# Binder mutations against an SCP2 domain-containing protein

The target was an SCP2 domain-containing protein from Acidobacteriota.

Target sequence: MIPWNSLKSTLEQDPEFRYTIRHWTASLRLSVGDRHHAIRFEDGAVAAVEPCEADTPTDVFLAGPEEEWRELLRKVPRPFYQDPFFASVHHGIELNRDQLAYAAYYPALRRLVGVMREIANPTEGASA

Starting minibinder sequence: MTKEEKMKALLELKKEADELQEDIDREYFDNPDYHPLSGGKPSEEVLKKIVAVMWLQHNVYEAIEIVKNS

All structures were generated by a model, and the effects on binding were predicted from them, not measured.

## Contacts along the binder's two helices

The first design changed L to K at position 47 in helix 2, where leucine rested against the target's L100, A103 and A104. Predicted affinity was lower, so the starting sequence remained the baseline. Lysine reached L100 and A103 but not A104, and its charge probably suited this nonpolar patch poorly.

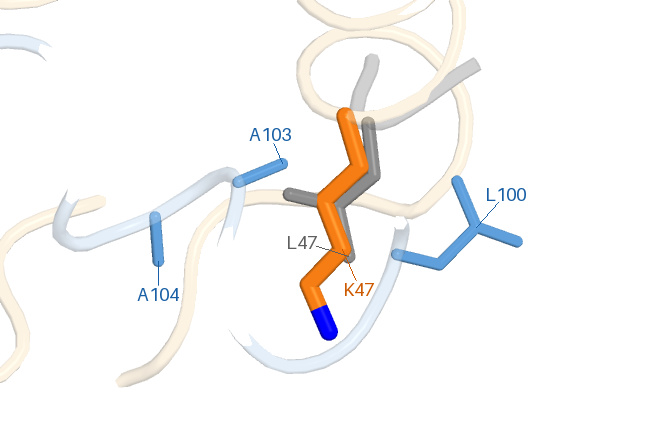
L to K at binder position 47 beside target L100, A103 and A104, with the old side chain in gray, the new one in orange and target residues in blue. Throughout, dashed lines are the polar contacts of just the one model drawn; only those that persist from model to model count as bonds in the text.

In helix 1, D to W at position 25 replaced an aspartate that touched the target's P107 and formed a salt bridge with its R110. The mutation was predicted to be tolerated, with no gain, and was not kept. Tryptophan lay against Y106, P107 and R110, while binder Q21 lost R110. The added packing may have offset the lost charge pair.

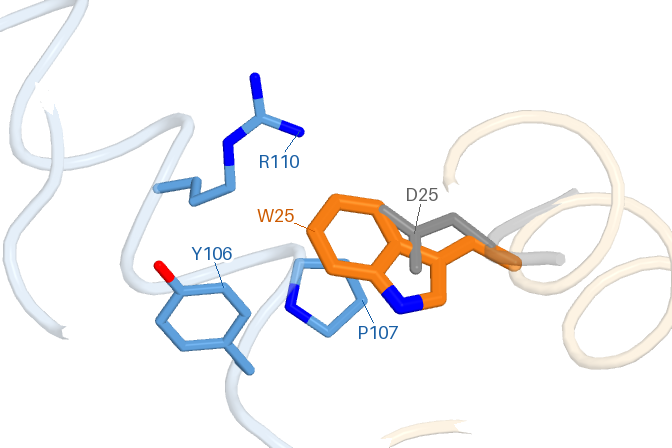
D to W at position 25, with target Y106, P107 and R110.

Two helix 2 mutations came together, Q to K at position 57 and Y to N at position 61. Both original residues touched the target's F86, and the tyrosine also met its Q82. Predicted affinity was about the same, and the baseline stood. Both replacements still reached F86, although N61 lacked the Q82 contact and K57 put a positive charge near target R110. Neither original side chain appeared essential.

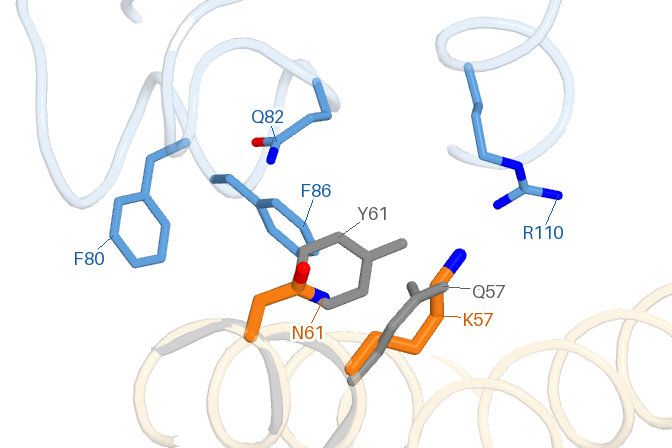
Q to K at position 57 and Y to N at position 61, with target F80, Q82, F86 and R110.

Farther along helix 2, E to Q at position 65 removed the charge from a residue lying against the target's P79 and F80. The effect was computed to be neutral, and the baseline was retained. Glutamine touched only F80, while binder Y61 gained a hydrogen bond to that residue's backbone. The charge at position 65 seemed to matter little.

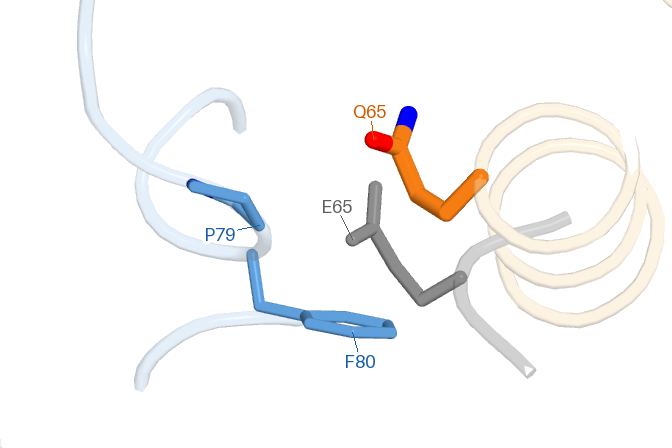
E to Q at position 65, with target P79 and F80.

Another design combined K to E at position 48 with V to F at position 51. The lysine only grazed target L100, and the valine sat against target Q99. By the model, this design was less likely to bind, and it was dropped. E48 made no lasting contact, F51 merely brushed Q99 and A103, and binder W55 lost its packing and hydrogen bond with Q99. The larger ring may have disturbed the local fit, though neither mutation was tested alone.

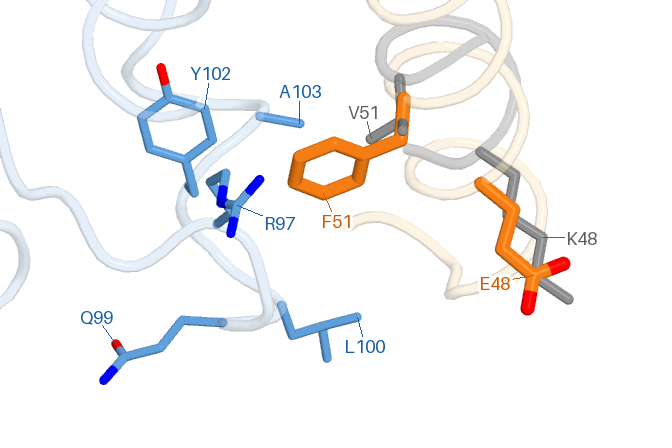
K to E at position 48 and V to F at position 51, with target R97, Q99, L100, Y102 and A103.

## The surface around target F86 and H90

Y to E at position 61 replaced the ring that lay against the target's Q82 and F86. This was predicted to be advantageous, and the design became the baseline. Glutamate kept the F86 contact and formed a hydrogen bond with Q82, while neighboring binder E62 gained packing and a hydrogen bond with target H90. These polar contacts probably accounted for the gain.

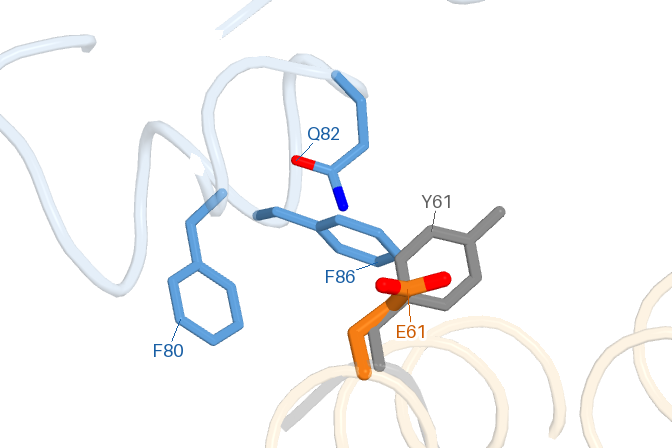
Y to E at position 61, with target F80, Q82 and F86.

E to Q at position 62 then altered the glutamate that touched target F80 and bonded to H90. Predicted affinity fell, and the glutamate stayed. Glutamine retained F80 but lost H90, and binder Q21 and Y28 also lost contacts. A carboxylate may be a better partner for this histidine than a neutral amide.

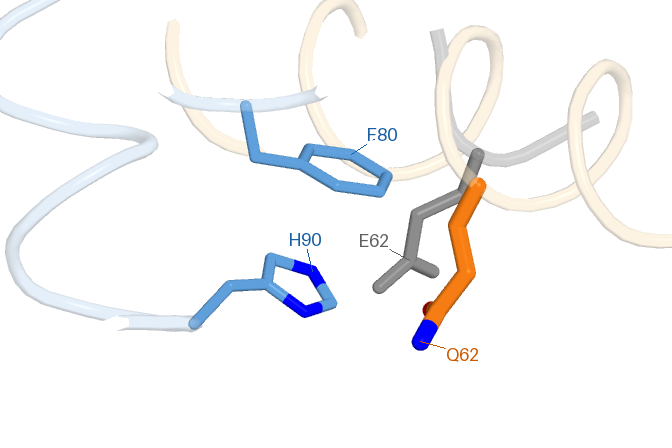
E to Q at position 62, with target F80 and H90.

Y to V at position 28 was paired with W to L at position 55. In helix 1, Y28 touched the target's A104 and P107 and hydrogen-bonded to the A104 backbone. In helix 2, W55 contacted target F85, V89 and Q99, with a hydrogen bond to Q99. The pair was predicted to be severely damaging and was discarded. Valine had no stable contact, and leucine reached only F85. Smaller side chains without hydrogen-bonding groups evidently could not replace these aromatics, but the share of each in the loss was unknown.

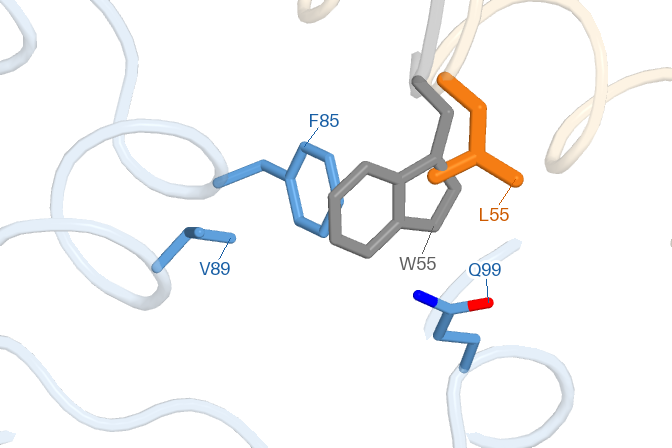
W to L at position 55, with target F85, V89 and Q99.

## The binder loop and the patch at target A103

H to G at position 35, in the binder's loop, accompanied L to M at position 47. In this baseline H35 had no persistent target contact, and L47 touched target A103 and A104. The combination was computed to be unfavorable and was not adopted. G35 also stayed clear of the target, and M47 added L100. Elsewhere, binder Q21, D25 and Y28 lost packing, while D25 and I50 gained contacts with target Y106. These mixed changes did not clearly explain the result.

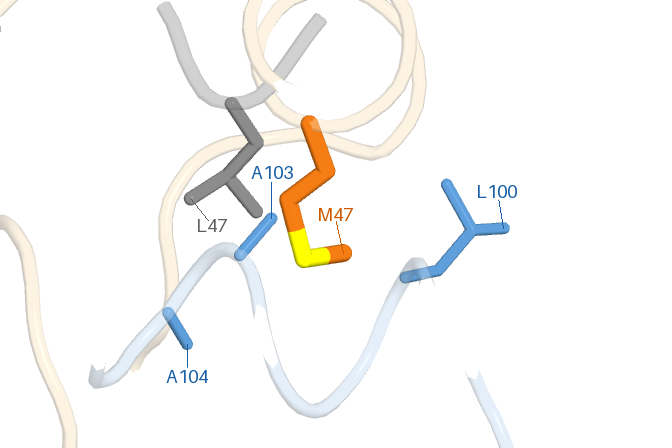
L to M at position 47, with target L100, A103 and A104.

L to W at position 47 put a much larger side chain where leucine met target A103 and A104. The model made this design less likely to bind, so leucine remained. Tryptophan contacted Q99, L100 and A103, and the binder shifted on the target. Binder D30 gained a salt bridge with target R22, but Q21 and D25 lost their hold on target R110. The ring was probably too bulky for the original arrangement.

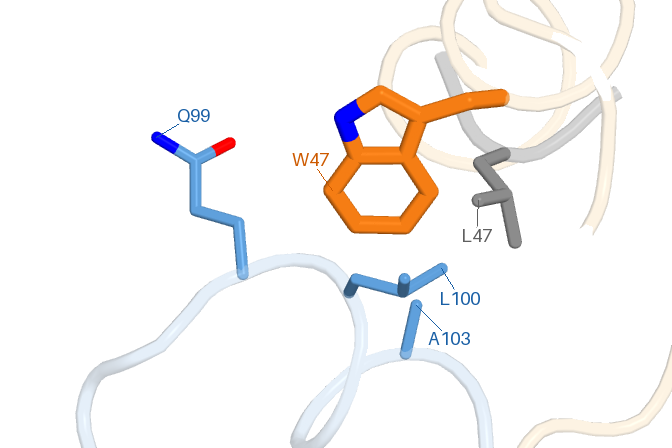
L to W at position 47, with target Q99, L100 and A103 and the baseline binder superimposed on the new pose.

## Helix 1 and the target's aromatic face

Q to P at position 21 was made together with H to L at position 58. Q21 lay against target R110, while H58 touched target F86, V89 and H90 and hydrogen-bonded to H90. Predicted affinity was higher, and both mutations entered the baseline. Leucine nestled among F80, F85, F86 and V89. Proline made no consistent contact, and binder D25 lost its salt bridge with R110. The hydrophobic fit of L58 was a plausible cause, but proline can reshape a helix and may also have contributed.

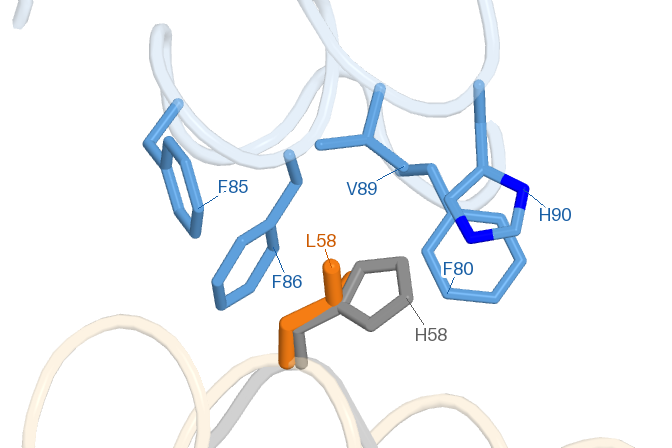
H to L at position 58, with target F80, F85, F86, V89 and H90.

The next design carried F to W at position 29 and M to R at position 54. F29 touched the target's R22 and H23, and M54 sat among its F85, Y102, A103 and Y106. These mutations were predicted to be damaging, leaving the baseline unchanged. W29 kept both contacts, whereas R54 retained only F85 and Y106 and approached the like charge of target R110. Binder E61 also lost its hydrogen bond to Q82. Arginine in a largely nonpolar site was the likelier cause, although it was not tested separately.

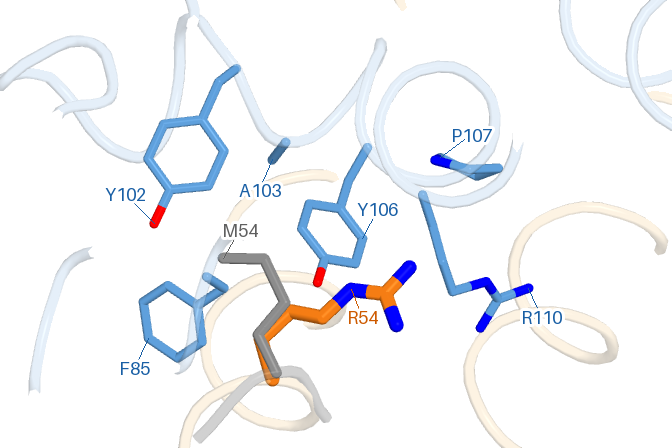
M to R at position 54, with target F85, Y102, A103, Y106, P107 and R110.

D to M at position 25, M to I at position 54 and E to R at position 61 were introduced together. D25 now formed a salt bridge with target R22, M54 contacted target F85, Y102, A103 and Y106, and E61 bonded to target Q82 and touched F86. Predicted affinity was far lower, and the design was set aside. The model could not place the binder reliably, so no new contacts could be read. Removing a charge pair, branching a packed side chain and reversing a charge could each have played a part.

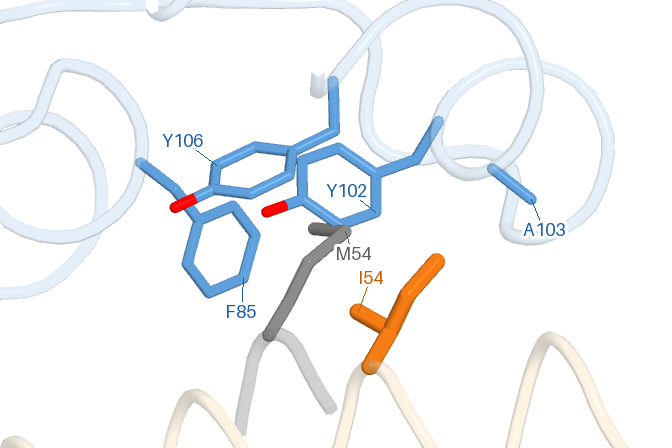
M to I at position 54, with target F85, Y102, A103 and Y106.

E to G at position 61 removed the side chain that met target Q82 and F86. This was computed to be strongly unfavorable, and E61 was retained. Glycine only skimmed F80, and binder E44 lost target L100. Besides giving up the hydrogen bond and packing, glycine may have weakened the helix.

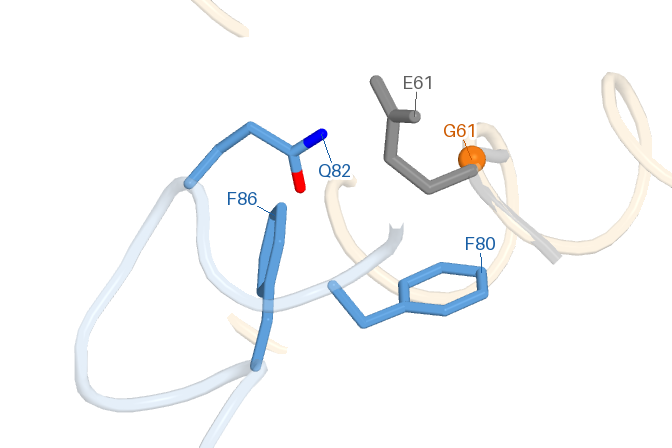
E to G at position 61, with target F80, Q82 and F86.

## Contacts from target Y106 to Q82

One design joined L to I at position 47, K to E at position 48 and I to M at position 50. L47 touched target A103 and A104, K48 grazed target L100, and I50 met A103. The set was predicted to be tolerated without benefit and was not carried forward. I47 contacted L100 and A104, E48 had no regular partner, and M50 reached A103, Y106 and P107. Binder D18 gained a salt bridge with target R110, but binder E44 and V51 lost contacts, so gains and losses may have canceled.

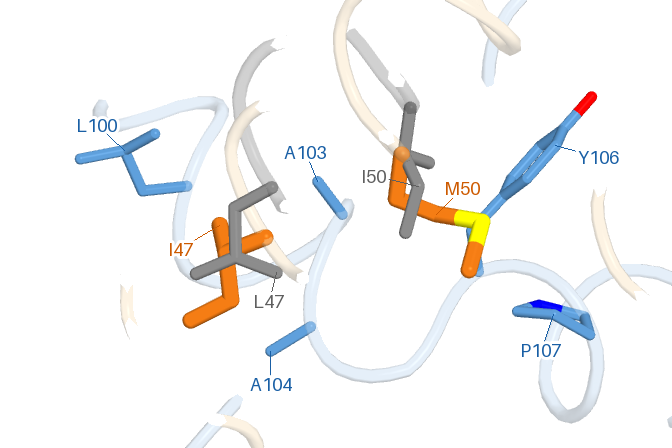
L to I at position 47 and I to M at position 50, with target L100, A103, A104, Y106 and P107.

I to M at position 50 was tried again, with E to T at position 22 and Q to M at position 57. I50 touched target A103, E22 had no sustained contact, and Q57 lay against target F86. The design was more likely to bind, by the model, and became the baseline. T22 hydrogen-bonded to target R110, M50 again covered A103, Y106 and P107, and M57 spanned F86 and Y106. Binder P21 also settled against Y106 and R110. Fuller packing around Y106 probably helped, although no single mutation could be credited.

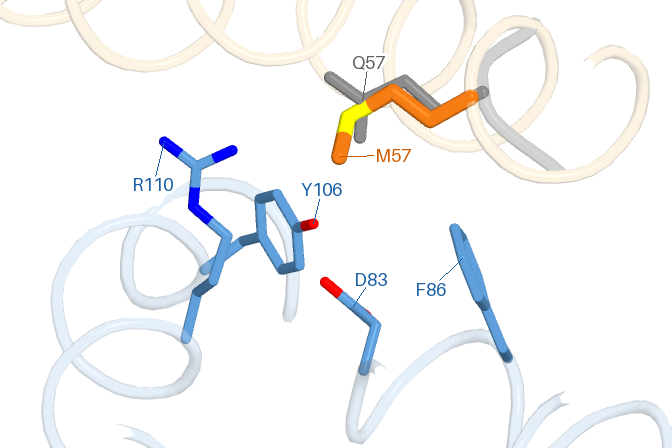
Q to M at position 57, with target D83, F86, Y106 and R110.

D to N at position 30 was combined with E to D at position 61. D30 formed a salt bridge with target R22 and a hydrogen bond with target H23, while E61 touched target F80, Q82 and F86 and bonded to Q82. Predicted affinity was lower, and the baseline held. N30 made hydrogen bonds to target Y19 and R22 but could not form a salt bridge. D61 kept F80 and F86 but lost Q82, probably because it was too short. Either loss could have been responsible.

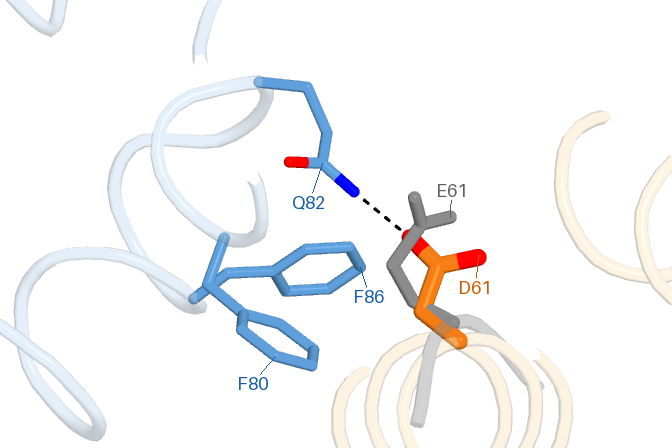
E to D at position 61, with target F80, Q82 and F86.

## The resulting interface

The best design carried P21, T22, M50, M57, L58 and E61. Its predicted affinity was far higher than that of the starting binder, and its interface was modeled with confidence.

Best sequence: MTKEEKMKALLELKKEADELPTDIDREYFDNPDYHPLSGGKPSEEVLKKMVAVMWLMLNVEEAIEIVKNS

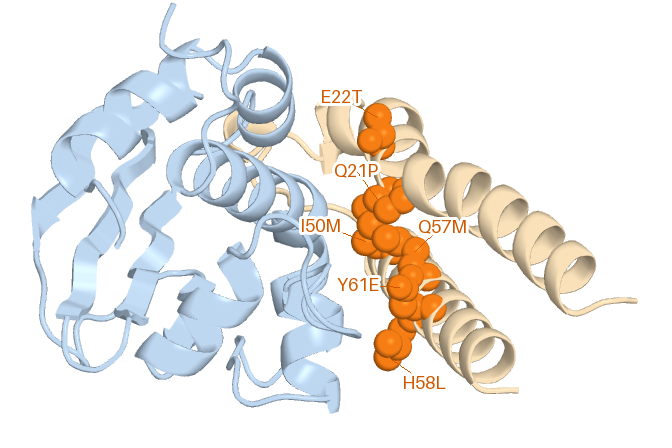
The whole final complex, with the target in pale blue, the binder in pale orange and side chains that differ from the start as orange spheres.

The predictions favored a largely hydrophobic face on binder helix 2. Leucine at position 47 suited the target's L100, A103 and A104, next to a compact valine at position 51. Methionines at positions 50, 54 and 57 surrounded target Y106, while W55 and L58 covered target F85 and V89, with W55 also bonding to Q99. Much of this evidence came from combined mutations, so it supported the arrangement more firmly than any one residue.

Around that face, the model favored specific polar partners. The clearest were glutamates at binder positions 61 and 62, reaching target Q82 and H90. In helix 1, D25 and D30 paired with target R22, and T22 bonded to target R110.

The predictions argued against lysine or tryptophan at binder position 47, glycine at position 61 and glutamine at position 62. With less certainty, they also disfavored a bulky ring at position 51, a positive charge at position 54, shrinking Y28 and W55 together, and shortening E61 while neutralizing D30.